# Refining a minibinder against a HEPN AbiU2-like domain

The binder covers a largely helical surface of its target, a HEPN AbiU2-like domain-containing protein from Synergistota. Small and branched nonpolar side chains fill the middle of this surface, with charged and aromatic residues around them. The binder has 68 residues and three helices, the second of which lies across that middle.

Target sequence: MNVQLERQFNRTSISIKDLDQAIKYLIRLNEIPVNSSDFEVRSALLVAAIISYSRPFSGNSEDEFATGTPKFGKNEQREIKDMIGEEAIAFHKMIIDLRNKAIAHSEYKKNPTRRLKEYPMENGFLTISRHFDILSVDLDTSYFLKLAEAVKKVLVNKLYTLNKSGR

Starting binder sequence: SRKKFSELSPEEQQEVLDQIRALAAGIKHPIDRELFIEALQTMIEASELFSEADIELFKVRVEVLKQS

The two are predicted to dock like this:
């Protein structure tokens, strides 16, 4: 068995699972009314979807070698634009940027929750949401779902091709 | 100074997980409750930065929620 082909297959399989996770969150998120009292659920699902969607596009390192990302080059970008429109790549880059700001920004934690003992349920979620507070902006979650599904379709096709060509 | 969730002690990890479950207890819809727990775990595990202040806030929240 070719070690490089097996590694590519495993990386693609893991990336598909990440997209399935994001799709699951987005499907439920899109079902919850915007005016719902479940704002905390909607916010958590959105941030988790951004994180899960973004995992296949992480940079490469020694620790990520076996779990790295499939290529997201010009061919893949053209396929996605053909499926869901020209704005797809700009939207994708915005999601990656939001993930990077959410994960790497410590300076955006300037207003942590205080008074946790006074407001148990309210303060608990607010403290966690402070790490991702910049993600509460109006985001087109219906289009995000279309993007995640399109990227998954590209990766499923790659997985199929890898399985055939390795023989 | 900052730690990934996987670099926390088992006790610290359990306190974070207890916080997640306590936050979820107020959600009535069972499917939404389980998705909320999973989503918060995804957020916490993706966080590469845990300060000692963040850990102390989780501990305080768990103690407050246990009193309710």

Every structure and binding outcome here came from computation, and none was measured. Each variant was made from the best design so far, called the working design, and compared with it.

## Where the first and second helices meet the target

The short version for Leu23His: likely no change in predicted binding. Leu23, in the binder's first helix, rested against target Phe125, and histidine did the same, although the pose shifted and binder Leu49 lost touch with target Ala104. A flat ring can lie against phenylalanine much as an aliphatic chain can, which may explain the tolerance. The working design kept leucine.

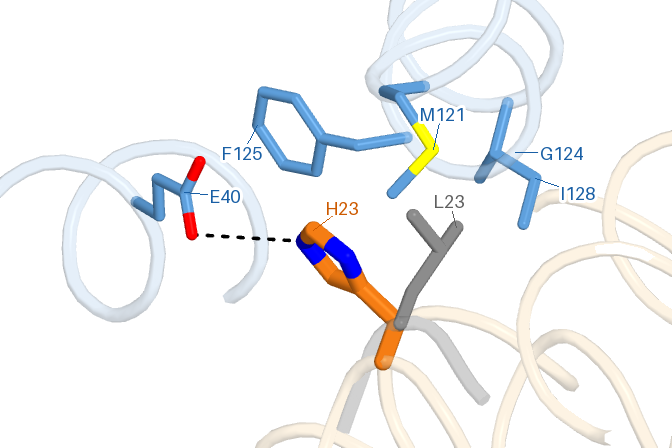
Leu23His near target Glu40, Phe125 and Ile128, with the old side chain gray, the new one orange and target residues blue. Each close-up shows one of several predicted models, with close polar atoms joined by dashes; only those that persist from model to model count as bonds in the text.

Under Glu38Met, the interface was predicted to become weaker. Glu38, in the binder's second helix, formed a salt bridge with target Lys24 and both hydrogen-bonded to and leaned on target Tyr25. The variant could not be placed on the target with confidence. Methionine has comparable reach but no charge and little capacity for hydrogen bonding, so the missing polar interactions were the likely cause. Glutamate stayed.

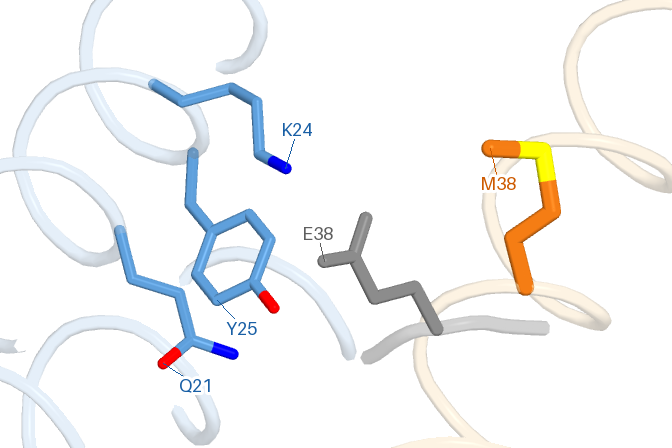
Glu38Met, laid onto the earlier design's pose, beside target Gln21, Lys24 and Tyr25.

In the presence of Phe36Ser, modelled binding appeared diminished. Phe36, on the same binder helix, covered target Val41 and Ala44 and lay against Glu40. No reliable pose emerged with serine, which is small and polar and probably left this patch uncovered. The change was dropped.

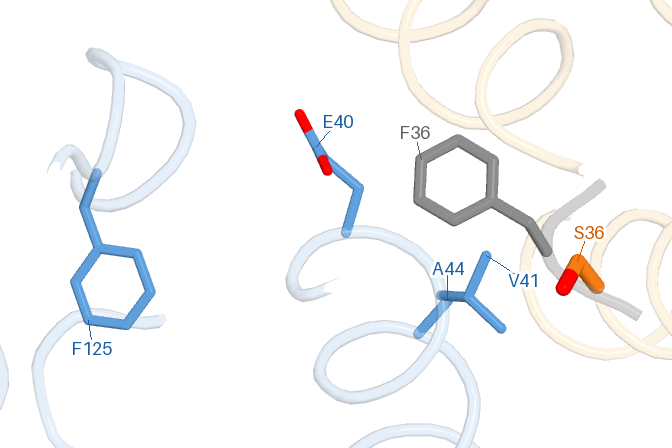
Phe36Ser with target Glu40, Val41, Ala44 and Phe125.

## The end of the third helix

For Leu65Gly, the prediction was better binding. Leu65, near the end of the binder's third helix, had touched target Pro120, whereas glycine made no lasting contact. The pose shifted, and binder Leu49 again parted from target Ala104. These losses did not explain the gain, though removing a bulky side chain may have let the binder settle differently. This variant became the working design.

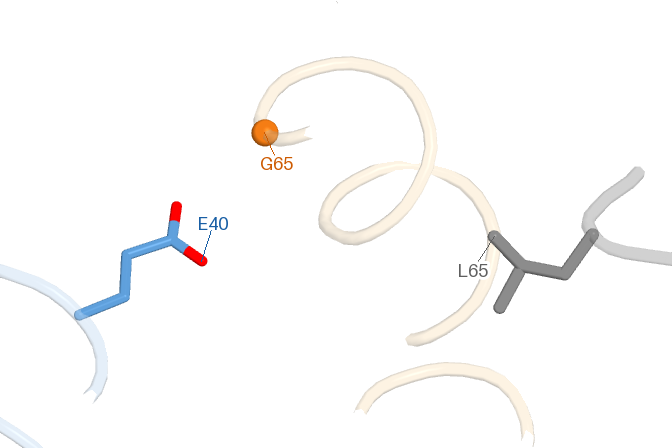
Leu65Gly, with the old binder laid onto the new pose and target Glu40 drawn.

Gly65Gln left the predicted interface neither stronger nor weaker. Glutamine only grazed target Met121, and the pose moved again. Since a long polar side chain did about as well as none, the earlier gain probably reflected the loss of leucine more than any need for glycine. Gly65 was retained.

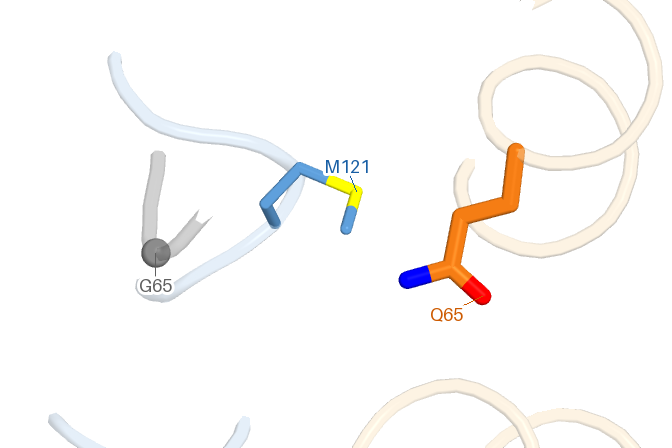
Gly65Gln near target Met121, with the old binder laid onto the new pose.

## The patch around target Val41 and Ala44

With Phe36Ile, computed binding appeared greatly diminished. In the working design, the binder's phenylalanine sat on target Val41 and Ala44, while the isoleucine variant had no dependable pose. Isoleucine is nonpolar, but shorter and branched close to the backbone. Taken with the serine result, this suggested that the patch called for the reach and broad face of the ring, and that hydrophobicity alone was insufficient. Phe36 remained.

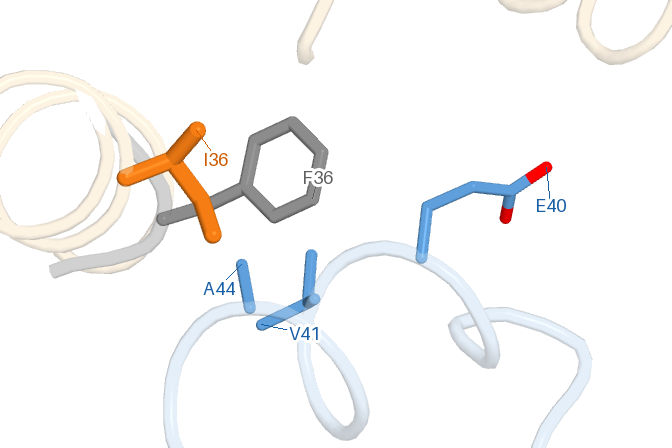
Phe36Ile facing target Glu40, Val41 and Ala44.

## The third helix and the binder's N-terminus

The short version for Asp54Ile: likely better binding, by prediction. Neither side chain at this position in the binder's third helix held a steady contact with the target. The pose shifted, however, and neighbors on the helix found new partners: binder Leu57 met target Phe125, Phe58 met target Ala44, and Arg61 hydrogen-bonded to target Ser129. The benefit therefore seemed indirect, arising from how the helix was seated. Ile54 was carried forward.

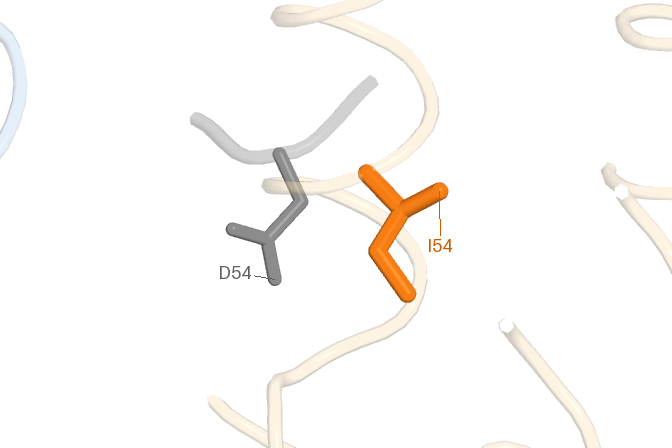
Asp54Ile, with the old binder laid onto the new pose and no target residue close enough to draw.

Under Arg2Trp, the modelled interface held about the same strength. Arg2, in the binder's N-terminal loop, had no consistent partner, while tryptophan lay against target Lys109. An indole ring can shield the aliphatic stem of a lysine, but at this probably flexible edge the extra contact brought no evident benefit. Arginine was kept.

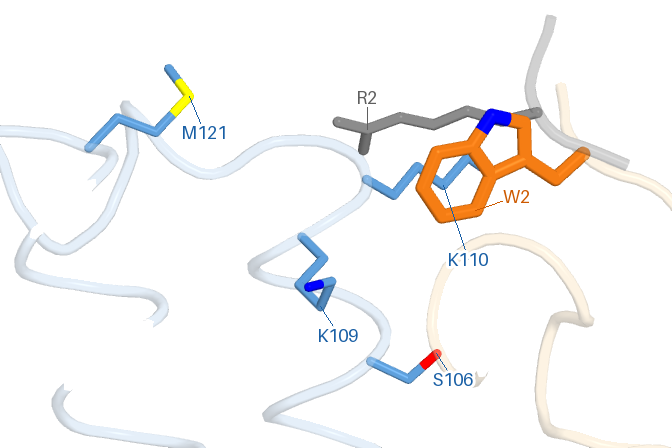
Arg2Trp with target Ser106, Lys109, Lys110 and Met121.

## Target Lys24, Tyr25 and Asp38

In the presence of Glu38Ile, predicted binding fell sharply. The binder's glutamate had still been pairing with target Lys24 and hydrogen-bonding to Tyr25, and with isoleucine the complex could not be modelled confidently. Both nonpolar replacements thus pointed to a need for the carboxylate. Isoleucine's branching may have added a poor fit, although the two were tested in different working designs. The change was set aside.

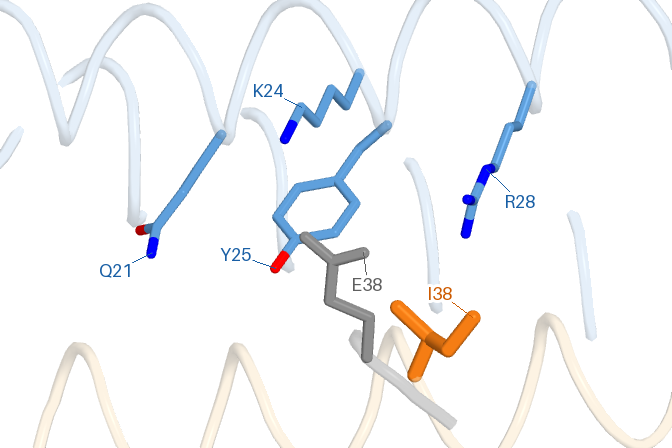
Glu38Ile beside target Gln21, Lys24, Tyr25 and Arg28.

For Lys28Arg, the expected result was no change in binding. Lys28, in the loop between the binder's first two helices, only brushed target Asp38, and arginine made no stable contact. The change preserved the positive charge at a position that seemed to contribute little. Lysine stayed in place.

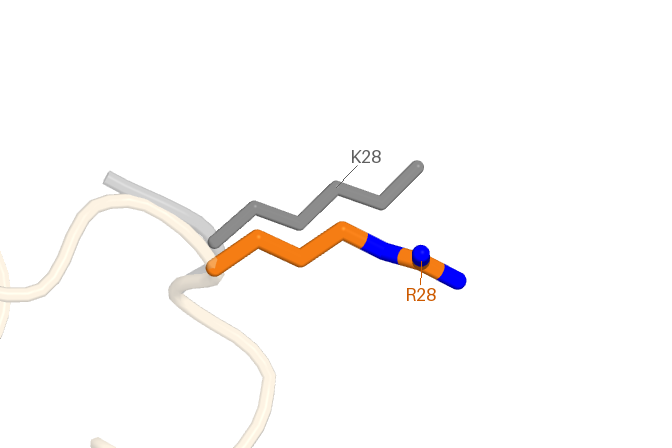
Lys28Arg, with no target residue near enough to be drawn.

## Along the third helix

Ala53Ser made the computed interface neither stronger nor weaker. The methyl group of binder Ala53 had rested on target Phe125, and the more polar serine did not maintain that contact. Such a small touch was apparently dispensable. The working design kept alanine.

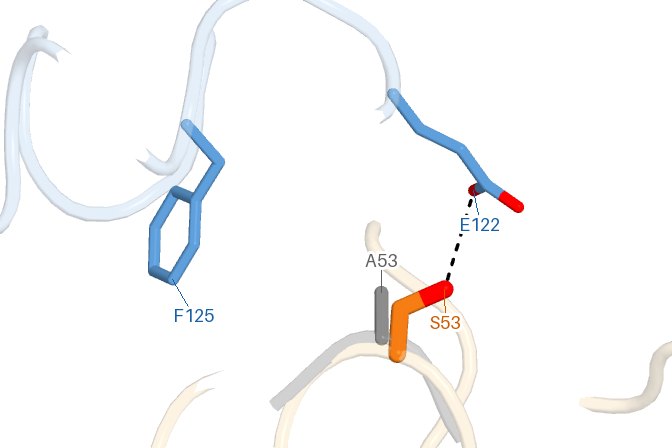
Ala53Ser near target Glu122 and Phe125.

With Arg61Met, modelled binding appeared enhanced. Binder Arg61 had lain against target Glu40, hydrogen-bonded to Ser43 and Ser129, including the latter's backbone, and formed a salt bridge with Asp133. Methionine instead nestled among target Phe39, Ser43, Ile128 and Leu135. As the pose shifted, binder Leu35, Phe58 and Val60 reached target Leu45, Ser43 and Leu116, respectively, while binder Leu57 left target Phe125.

Burying a charged group costs it its surrounding water, and polar bonds do not always repay that cost. A flexible, nonpolar side chain plausibly suited this partly hydrophobic site better. Met61 joined the working design.

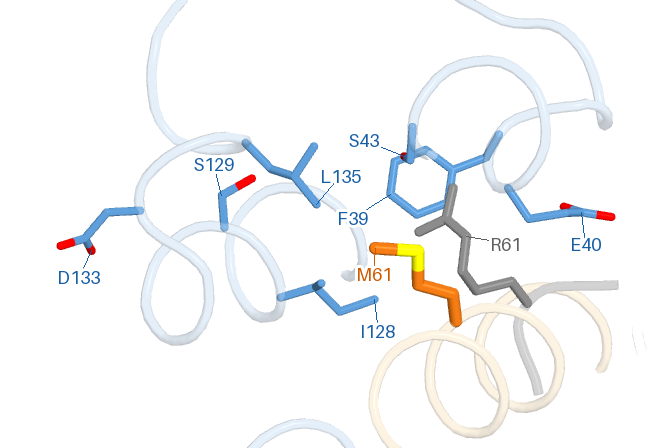
Arg61Met among target Phe39, Glu40, Ser43, Ile128, Ser129, Asp133 and Leu135.

The short version for Ile54Asp, which restored the starting residue: likely better binding in the model. Binder Ile54 had been barely in reach of target Phe132, whereas aspartate lay against target His131 and hydrogen-bonded to it. The pose shifted once more. Binder Leu23 met target Glu40, Thr42 met target Ile51, and Glu45 formed a salt bridge with target Arg55. Meanwhile, binder Leu35, Met43 and Phe50 lost their respective contacts with target Leu45, Ile51 and Glu107.

Isoleucine had been favored alongside Arg61, and aspartate alongside Met61. The preference at position 54 thus seemed to depend on the rest of the helix and its placement, so an earlier choice was worth revisiting once a neighbor had changed. Asp54 was carried forward.

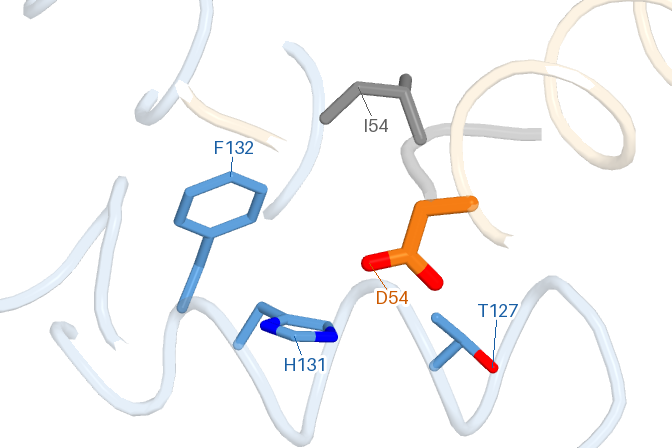
Ile54Asp with target Thr127, His131 and Phe132.

## The second helix and the loop that follows it

Under Leu49Asn, the interface was expected to become weaker. Leu49, in the loop before the binder's third helix, was now tucked against target Ile51, Arg99, Ile103 and Ala104. Asparagine only skimmed Arg99, Ile103 and Ala104, and a new contact between binder Phe50 and target His131 did not compensate. A polar amide was probably a poor match for this mostly nonpolar site. Leucine was retained.

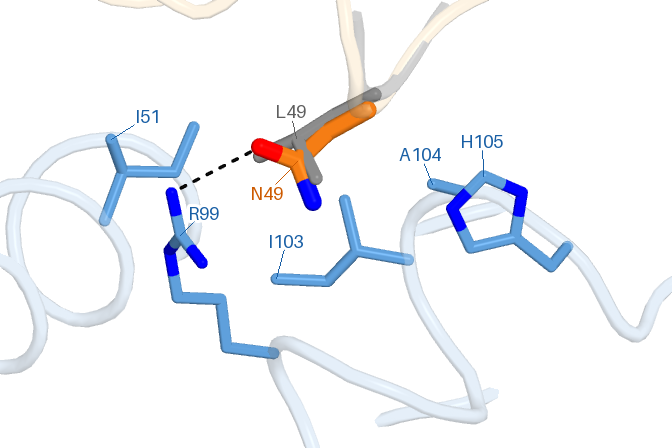
Leu49Asn near target Ile51, Arg99, Ile103 and Ala104.

In the presence of Ile44Val, predicted binding appeared unaffected. Neither residue at this position in the binder's second helix touched the target steadily, and valine is only one carbon smaller. Binder Asp54 lost its hold on target His131 without an evident penalty, a caution against crediting that bond alone for the earlier gain. Ile44 stayed.

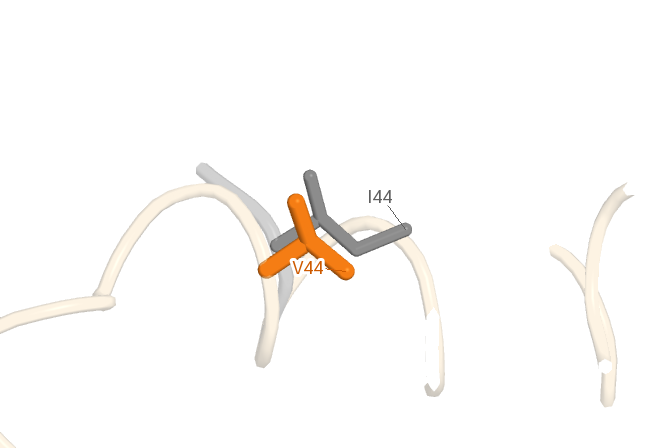
Ile44Val, with no target residue close enough to draw.

For Ala39Lys, the prediction was much worse binding. Binder Ala39 sat directly against target Ala44, in the middle of the interface, and the lysine variant yielded no trustworthy pose. Two facing alanines allow helices to approach closely. A long, charged side chain probably found neither room nor a partner there, and the change was dropped.

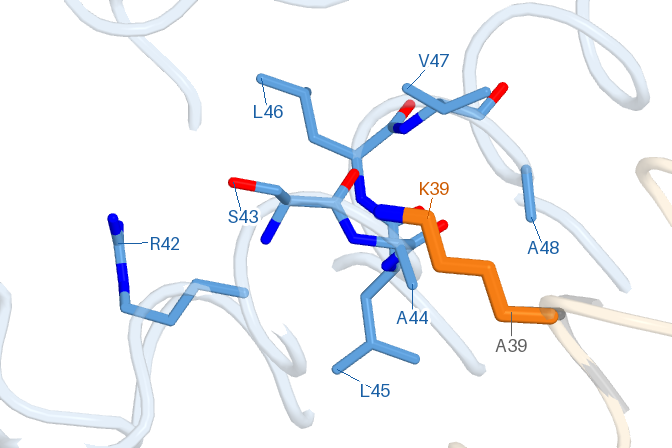
Ala39Lys, laid onto the earlier design's pose, against the target stretch from Arg42 to Ala48.

## The resulting complex

The best design overall was the one reached with Ile54Asp. Because that change was a reversion, it differed from the start only by Arg61Met + Leu65Gly. Its predicted binding was far better than the starting design's, and its interface was modelled with confidence.

Final binder sequence: SRKKFSELSPEEQQEVLDQIRALAAGIKHPIDRELFIEALQTMIEASELFSEADIELFKVMVEVGKQS

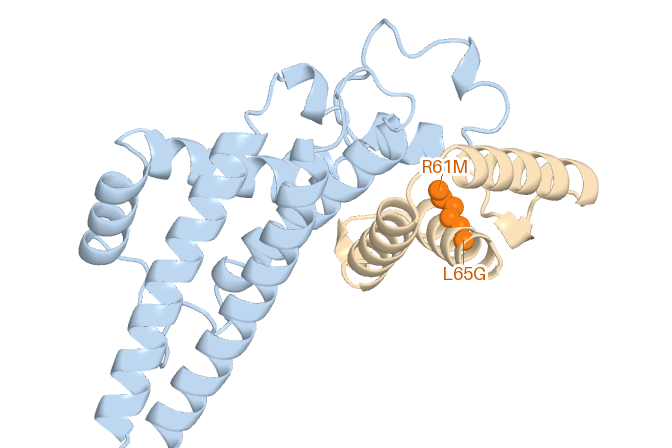
The whole final complex, with the target pale blue, the binder pale orange and the side chains that differ from the start shown as orange spheres.

## What this target wants from a binder

The predictions favored an interface built on the binder's second helix: a broad aromatic ring at position 36 over target Val41 and Ala44, a small side chain at 39 facing target Ala44, and a carboxylate at 38 for target Lys24 and Tyr25. Beyond that helix, they favored leucine at 49 against target Ile51 and Ile103, and flexible, nonpolar methionine at 61 against target Ile128. Aspartate at 54, near target His131, was preferred once Met61 was present.

Binder Asp32 and Glu45 paired with target Arg28 and Arg55, Thr42 hydrogen-bonded to target Gln21 and Tyr25, and Met43 covered target Ala44, Val47 and Phe132. These positions were never varied, so their importance remained untested. Positions 2, 23, 28, 44 and 53 tolerated the changes tried, without gaining from them.

The predictions argued against a smaller side chain at 36, a nonpolar one at 38, a long charged one at 39 and a polar amide at 49. They also disfavored arginine at 61 and leucine at 65, even though both touched the target.